Sequential changes to a nanobody against the Rhizobium DUF1284 domain-containing protein

The starting design was a nanobody (VHH) of 112 residues, posed against a DUF1284 domain-containing protein from Rhizobium. No binding was measured for anything described here: the structures and the effects of every mutation are computed predictions. Residues are numbered sequentially along each chain, not by an antibody scheme.

Target sequence: MVPVRLRGHHFLCVLTYRGYGYTEPFVENMTRLVGEIEAGRPVILCKGPDDICGGFTQHCRTVSDHDCGQPHTREMDQTAVEAINALVPVQSGEPFVMDAAMIAALRSGFADNSIRKACLRCSWSDFCTQIAREEYADVKLFET

Starting design: EVQLVESGGGLVQAGGSLRLSCVASGIIEKYHMLAWYRQPPGNERDWVATIAGSNTLYADSVKGRFTVSRDNAKNTLYLQMNSLEPEDTATYYCWDYYRNIWGQGTLVTVSS

In silico complex, binder last:
Amino acid sequence: MVPVRLRGHHFLCVLTYRGYGYTEPFVENMTRLVGEIEAGRPVILCKGPDDICGGFTQHCRTVSDHDCGQPHTREMDQTAVEAINALVPVQSGEPFVMDAAMIAALRSGFADNSIRKACLRCSWSDFCTQIAREEYADVKLFET
Amino acid sequence: EVQLVESGGGLVQAGGSLRLSCVASGIIEKYHMLAWYRQPPGNERDWVATIAGSNTLYADSVKGRFTVSRDNAKNTLYLQMNSLEPEDTATYYCWDYYRNIWGQGTLVTVSS
Repeated sequence: MVPVRLRGHHFLCVLTYRGYGYTEPFVENMTRLVGEIEAGRPVILCKGPDDICGGFTQHCRTVSDHDCGQPHTREMDQTAVEAINALVPVQSGEPFVMDAAMIAALRSGFADNSIRKACLRCSWSDFCTQIAREEYADVKLFET
Repeated sequence: EVQLVESGGGLVQAGGSLRLSCVASGIIEKYHMLAWYRQPPGNERDWVATIAGSNTLYADSVKGRFTVSRDNAKNTLYLQMNSLEPEDTATYYCWDYYRNIWGQGTLVTVSS
């Protein structure tokens, strides 16, 4: 089974994902990938644009200033990996399954801000903080 | 270049209501993420509410009193503010998460 390629900061973004994004194709792709992760499809850490970024079309560029290849985005990835490395085996270079227990551990660290240094650089930070305060209501990954 | 323009601010007595509008000069699609922030006099800009697709989220201080909504056909974001309190006095800004742009703000003054 081909693993889902996830860049560092997307390991945090999937924790609060509630079916939002730049365009409908982007949301469809991310929702599909998150559902596959929940169903046991392995993930593998990648550098630079990942499978979630694969939903970022030219239309997304017309509605945003985002570019998945930007240097600051790669810096966010490195910061995120450093923060989550004790909780998930991202440094092994091998695919792994993100099961419910692993996601719960990440969500606990997300809620107390212990793993969110990368989010300081994200304009979405307040939105994601409130989702965690609502105890991850209506998220698409291991819905509560 | 897309611009955001807020309107609807003014002077209102405590307990009153106001509806703010934020008109974008560019297209706002169904999943576009937009927010309201406010800056009380002499203070930092505080998050108020966000709308992203069908998702709406509110700061605890406004939950139950404020409602964010949008009309994508008009590229407009709304903030319905009810049961206003003097602490709600601020300049209100709309924010486009994807374009990283702010509006110019609209002043809301709530008198006791």

In the modelled complex, the binder sat across two helical stretches of the target and the loops beside them. In CDR1, E29 hydrogen-bonded to the target's H59, Y31 lay against T23, E24 and V27, H32 touched V63, and M33 rested on W124 and F127. In CDR2, T50, A52 and L57 covered the target's F127, with L57 also reaching Q130 and I131, while N55 hydrogen-bonded to R18 through both its backbone and its side chain. In CDR3, W95 and Y97 met S123, Y97 also met W124, Y98 filled a site around G21, Y22, S64 and W124, and R99 touched V63. Framework residues Y37, W47 and K63 completed the contact, K63 through a salt bridge with the target's E134. This design served as the first parent sequence.

Following H32F + T50I, the design was predicted to bind the target far less tightly than the parent sequence. In the parent, H32 touched the target's V63 and T50 lay against F127. The new pose was too uncertain to show what replaced those contacts. Both mutations brought in more hydrophobic side chains, and the bulkier isoleucine may have fitted poorly beside F127, but the two effects could not be separated. The parent sequence was unchanged.

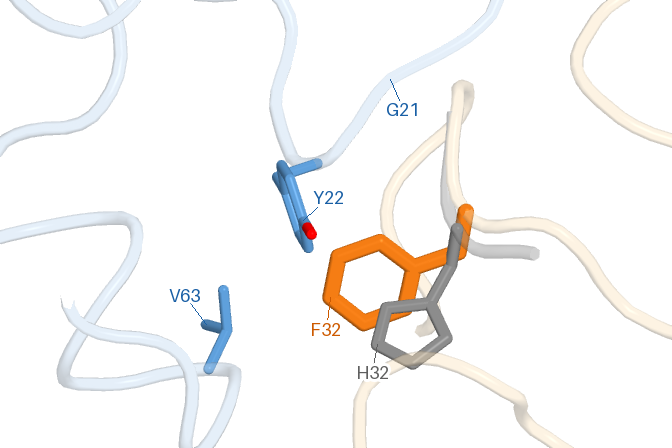
Close-up of H32F, with the old side chain in gray, the new one in orange and the target's G21, Y22 and V63 in blue. Here and below, any dashes link polar atoms that lie close in one sampled model; some don't hold up in repeat predictions, and the text doesn't count them.

With E29D + N55E + N100G applied, binding to the target was presumably reduced. E29 had hydrogen-bonded to the target's H59, N55 had held R18, and N100 had made only slight contact with D65. The model did not settle on a reliable arrangement for the replacements. Aspartate keeps the acid of E29 but is shorter, so it may have reached H59 less well. The share of each mutation stayed unknown, and none was carried forward.

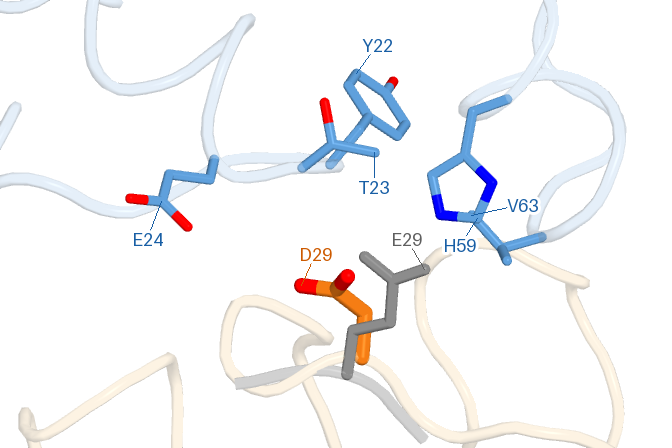
Close-up of E29D, with the target's Y22, T23, E24, H59 and V63 drawn.

Next to the parent sequence, the N55H + Y97F + Y98N design was predicted to bind the target worse. The parent's N55 hydrogen-bonded to R18, Y97 lay on S123 and W124, and Y98 combined broad contact with hydrogen bonds to the backbone of the target's G21 and Y22. The new contacts could not be read with confidence. One plausible cost was the loss of polar groups, since phenylalanine lacks tyrosine's hydroxyl, though no single mutation could be blamed. The parent sequence stood.

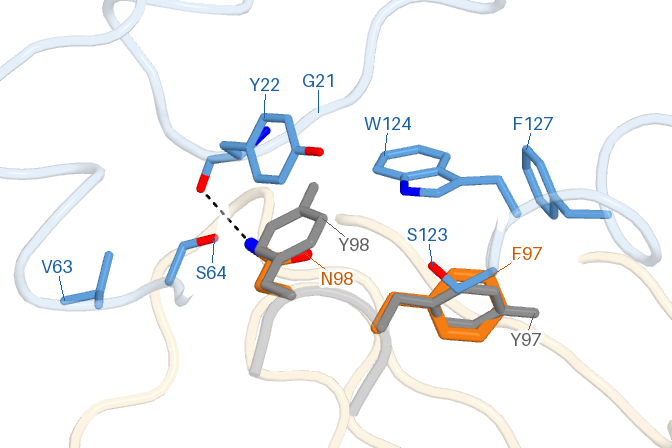
Close-up of Y98N and Y97F, with the target's G21, Y22, V63, S64, S123, W124 and F127 drawn.

Following K30E + Y98G, the design was predicted to bind the target less tightly. K30 had no steady contact with the target, whereas Y98 had touched G21, Y22, S64 and W124. Glycine removed that whole side chain, which may have contributed, but K30E also reversed a charge and the pair was not separated. The modelled pose was too unsure to show how the loop responded. Neither mutation was kept.

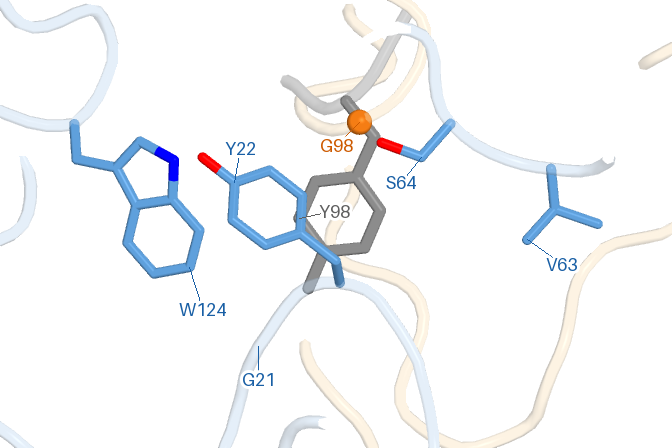
Close-up of Y98G, with the target's G21, Y22, V63, S64 and W124 drawn.

With R99Y applied, binding to the target was presumably reduced. R99 sat in CDR3 against the target's V63. Tyrosine is aromatic and uncharged, so the mutation gave up arginine's positive charge, and that may have mattered. Because this was a single change, the predicted loss belonged to position 99, but no dependable new contacts were available to explain it. The parent sequence retained R99.

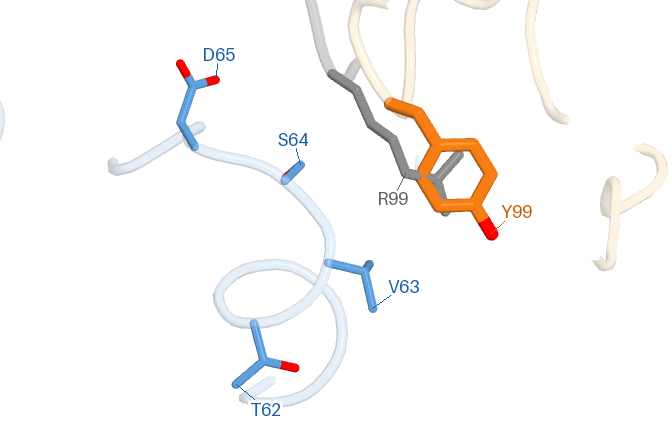
Close-up of R99Y, with the target's T62, V63, S64 and D65 drawn.

Next to the parent sequence, the Y31S + A52V + L57H design was predicted to bind the target much worse. Y31 had covered T23, E24 and V27, A52 had touched F127, and L57 had rested on F127, Q130 and I131. Serine and histidine are both poorer hydrophobic partners than the residues they replaced, which may explain part of the drop. The replacements had no trustworthy pose, and the effect of A52V remained hidden among the others. All three were set aside.

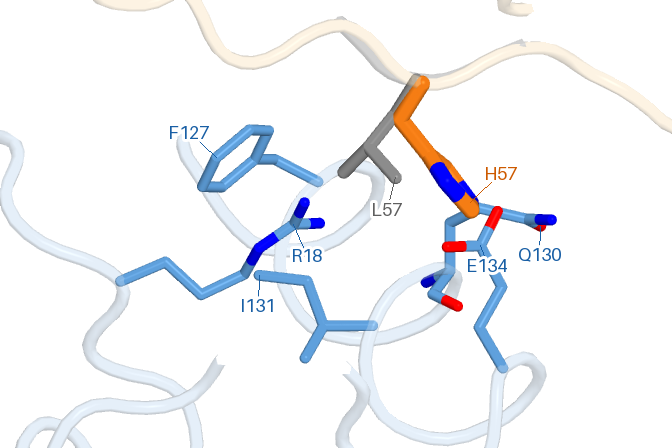
Close-up of L57H, laid onto the earlier design's pose, with the target's R18, F127, Q130, I131 and E134 drawn.

Following Y31S + M33L, the design was predicted to bind the target less tightly. The two CDR1 residues worked on neighboring surfaces: Y31 on the target's T23, E24 and V27, and M33 on W124 and F127. Serine is too small to replace tyrosine's aromatic surface, a likely but unproven part of the loss. The new interface was not resolved well enough to say more. The parent sequence remained as before.

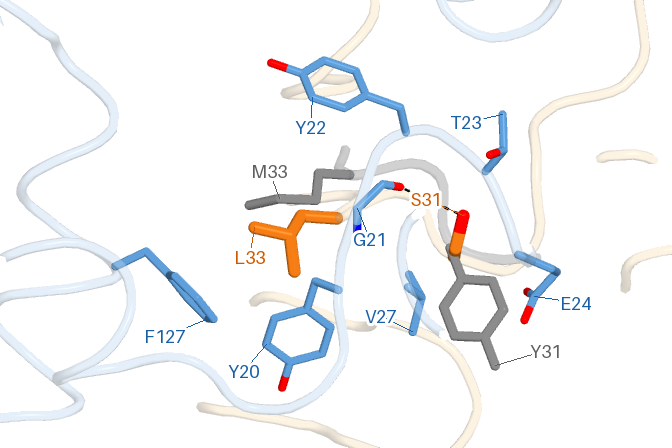
Close-up of Y31S and M33L, with the target's Y20, G21, Y22, T23, E24, V27 and F127 drawn.

With M33L applied alone, binding to the target was presumably reduced. This isolated one half of the preceding pair and indicated that M33L carried a predicted cost of its own. Leucine is also hydrophobic, but it is branched and shorter than methionine, so it may have matched the surface of W124 and F127 less closely. The modelled contacts were too uncertain to confirm this. M33 stayed in the parent sequence.

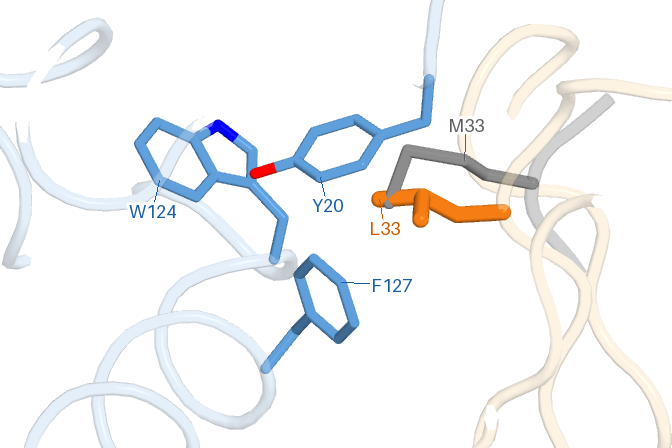
Close-up of M33L, with the target's Y20, W124 and F127 drawn.

Next to the parent sequence, the Y58R + Y98G + N100G design was predicted to bind the target better. Y58 had made a backbone hydrogen bond to Q130; R58 only grazed that residue. G98 gave up the broad contacts of Y98 but kept the backbone pairing with D65 and added a backbone hydrogen bond to S64. G100 had no steady contact. Elsewhere, D60 gained a hydrogen bond to Q130, while R99 lost V63. These changes did not clearly account for the improvement, nor could it be assigned to one mutation. All three were carried forward into a new parent sequence.

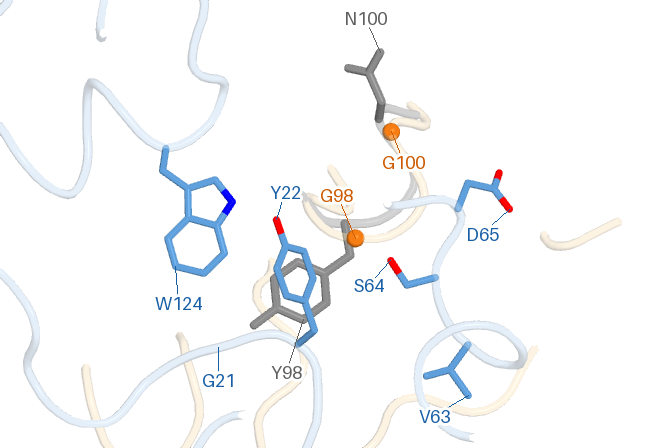
Close-up of Y98G and N100G, with the target's G21, Y22, V63, S64, D65 and W124 drawn.

Following L57N + W95M + G98I, the design was predicted to bind the target far less tightly. In the parent, L57 covered F127, Q130 and I131, W95 made only marginal contact with S123, and G98 was held by backbone hydrogen bonds to S64 and D65. Asparagine replaced a hydrophobic side chain with a polar one against a largely hydrophobic patch, which may have hurt. The pose was not reliable, and the three effects were not separated. The parent sequence kept L57, W95 and G98.

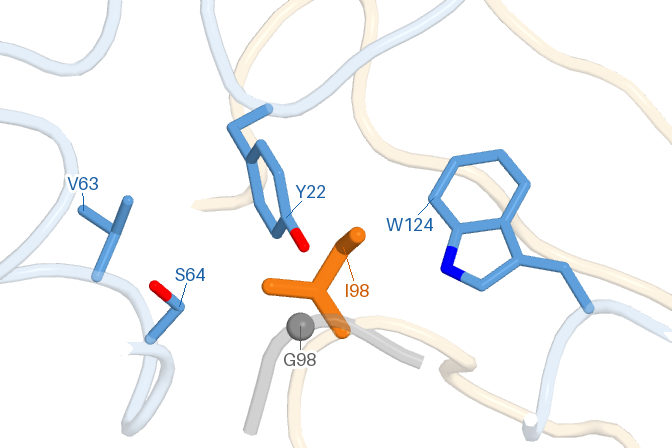
Close-up of G98I, with the target's Y22, V63, S64 and W124 drawn.

With Y97T applied, binding to the target was presumably enhanced. The smaller threonine still touched the target's S123 and W124, as tyrosine had. The differences lay elsewhere: N55 reached F127, the backbone of R58 hydrogen-bonded to Q130, and R99 returned to V63. The smaller side chain may have let the surrounding interface settle more closely, although this is an inference. T97 joined R58, G98 and G100 in the new parent sequence.

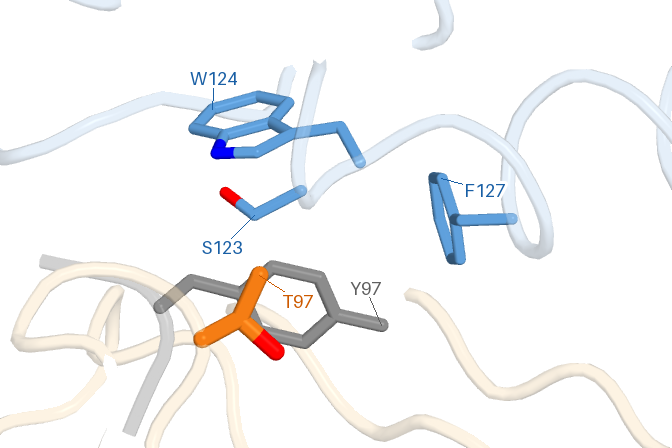
Close-up of Y97T, with the target's S123, W124 and F127 drawn.

Next to the parent sequence, the E29K + Y31L + R58K design was predicted to bind the target much worse. E29 had hydrogen-bonded to H59, Y31 had lain on T23, E24 and V27, and R58 had used its backbone to bond with Q130. E29K reversed the charge beside H59, and Y31L removed an aromatic ring; either could have been costly. With no firm pose and three simultaneous changes, the cause stayed open. None was adopted.

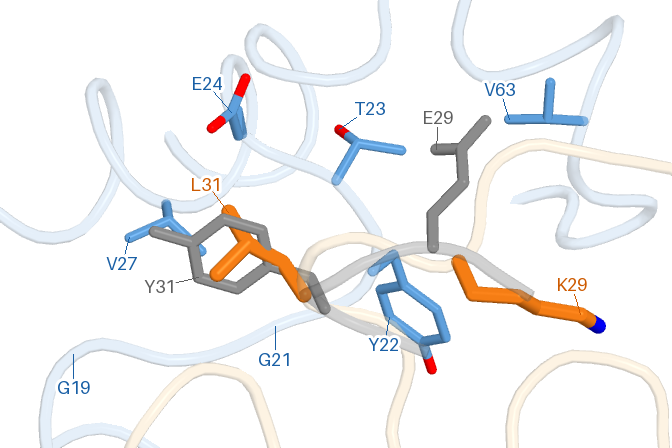
Close-up of Y31L and E29K, with the target's G19, G21, Y22, T23, E24, V27 and V63 drawn.

Following L57F + R99E, the design was predicted to bind the target far less tightly. L57 had rested on F127, Q130 and I131, and R99 on V63. Phenylalanine kept the hydrophobic character of position 57 but was larger, while glutamate reversed the charge at position 99. Either change may have contributed, and the uncertain pose offered no way to divide the loss. The parent sequence was retained.

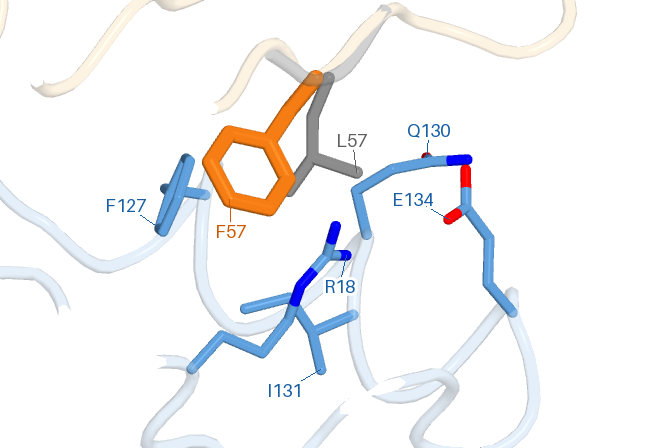
Close-up of L57F, laid onto the earlier design's pose, with the target's R18, F127, Q130, I131 and E134 drawn.

With R99Y applied to this newer parent, binding to the target was presumably reduced. Here the contacts could be read. Y99 touched V63 and S64, E29 reached V63, H32 hydrogen-bonded to the backbone of V63, and W95 met S123. In exchange, T97 lost W124 and G98 lost its backbone hydrogen bond to S64. The gains seemed at least as numerous as the losses, so the contacts did not explain the prediction. R99 was kept.

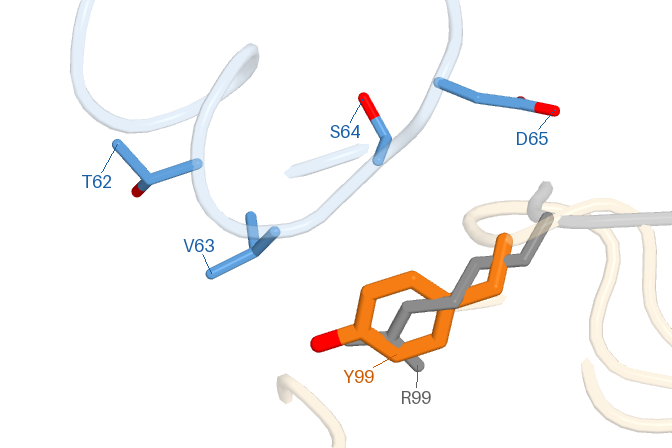
Close-up of R99Y, with the target's T62, V63, S64 and D65 drawn.

Next to the parent sequence, the R99D design was predicted to bind the target worse. The shorter, oppositely charged aspartate left V63 and only grazed T62. Losses also appeared away from the mutation: H32 no longer touched V63, N55 lost its hydrogen bond to the backbone of R18, and T97 lost S123. The small acidic side chain was probably a poor substitute for arginine's long reach. The parent sequence again kept R99.

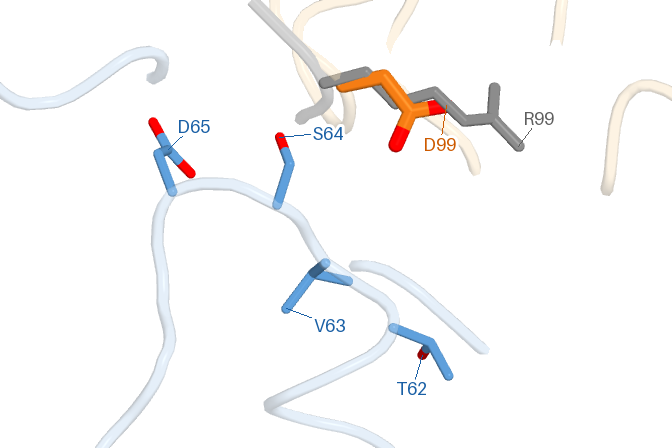
Close-up of R99D, with the target's T62, V63, S64 and D65 drawn.

Following N55E + T97F, the design was predicted to bind the target far less tightly. N55 had hydrogen-bonded to both the backbone and side chain of R18 and touched F127, while T97 had met S123 and W124. Glutamate's negative charge might have been expected to suit R18, but any such benefit did not outweigh the combined cost. The new contacts were not dependable enough to show why. Both mutations were dropped.

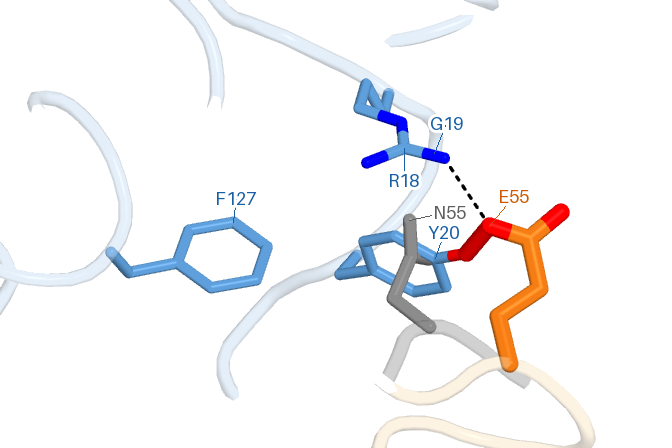
Close-up of N55E, with the target's R18, G19, Y20 and F127 drawn.

With T97Y + G98N applied, binding to the target was presumably enhanced by a large margin. Y97 met S123 and W124 and also reached F127. N98 kept the backbone hydrogen bonds to S64 and D65, while its side chain added one to the backbone of Y22. M33 gained G21, whereas H32 lost V63, N55 lost F127 and R58 lost its backbone bond to Q130. The added aromatic and polar contacts may have outweighed those losses, but the two mutations were not tested apart. Both entered the parent sequence.

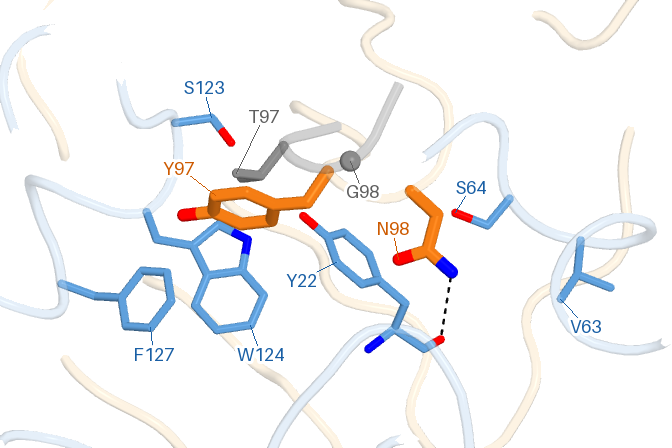
Close-up of G98N and T97Y, with the target's Y22, V63, S64, S123, W124 and F127 drawn.

This last design was the overall best, predicted to bind far better than the starting design. It differed from the start by Y58R, Y98N and N100G, with Y97 restored.

Best design: EVQLVESGGGLVQAGGSLRLSCVASGIIEKYHMLAWYRQPPGNERDWVATIAGSNTLRADSVKGRFTVSRDNAKNTLYLQMNSLEPEDTATYYCWDYNRGIWGQGTLVTVSS

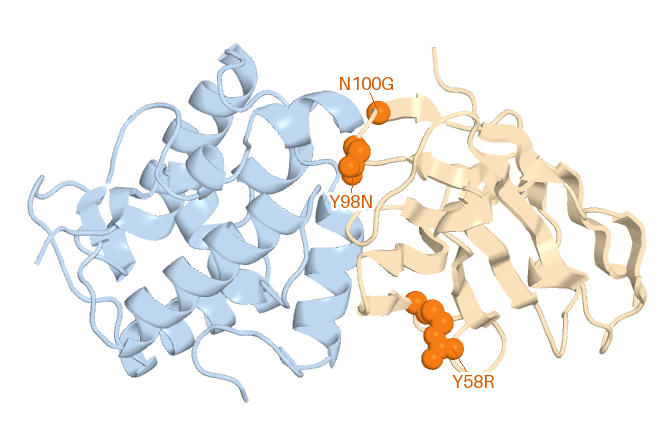
The whole final complex, with the target in pale blue, the binder in pale orange and the side chains that differ from the start as orange spheres.

Taken together, the predictions favored a binder that covers the target's F127 and W124 with hydrophobic and aromatic side chains while meeting the nearby loops with polar groups. M33 was best left as methionine, since leucine alone was unfavorable. L57 appeared to need a medium-sized hydrophobic side chain: asparagine, histidine and phenylalanine all appeared in much weaker designs, though always with other mutations. Y31 likewise seemed to favor its aromatic ring over serine or leucine, with the same caveat.

Polar positions called for specific side chains, not simply any charge. E29 suited H59, and N55 suited R18; their replacements appeared only in weaker designs, but never alone. R99 was the clearest case for retention, because tyrosine and aspartate were each unfavorable as single mutations. Its contact with V63 was absent from the best design, however, so that contact cannot be the whole reason.

Positions 97 and 98 depended on their surroundings. Threonine at 97 helped in one parent, yet tyrosine returned alongside N98 in the best design, while phenylalanine appeared only in weaker combinations. At 98, asparagine and glycine each occurred in both better and weaker designs, so neither can be judged alone; the best design favored asparagine, which adds a side-chain hydrogen bond to the backbone of Y22. The framework contacts of Y37, W47, D60 and K63 with the target's second helical stretch were never varied, and they are best preserved. The main changes to avoid were charge reversal at R99, a shortened or polar replacement in the hydrophobic center, and the loss of N55.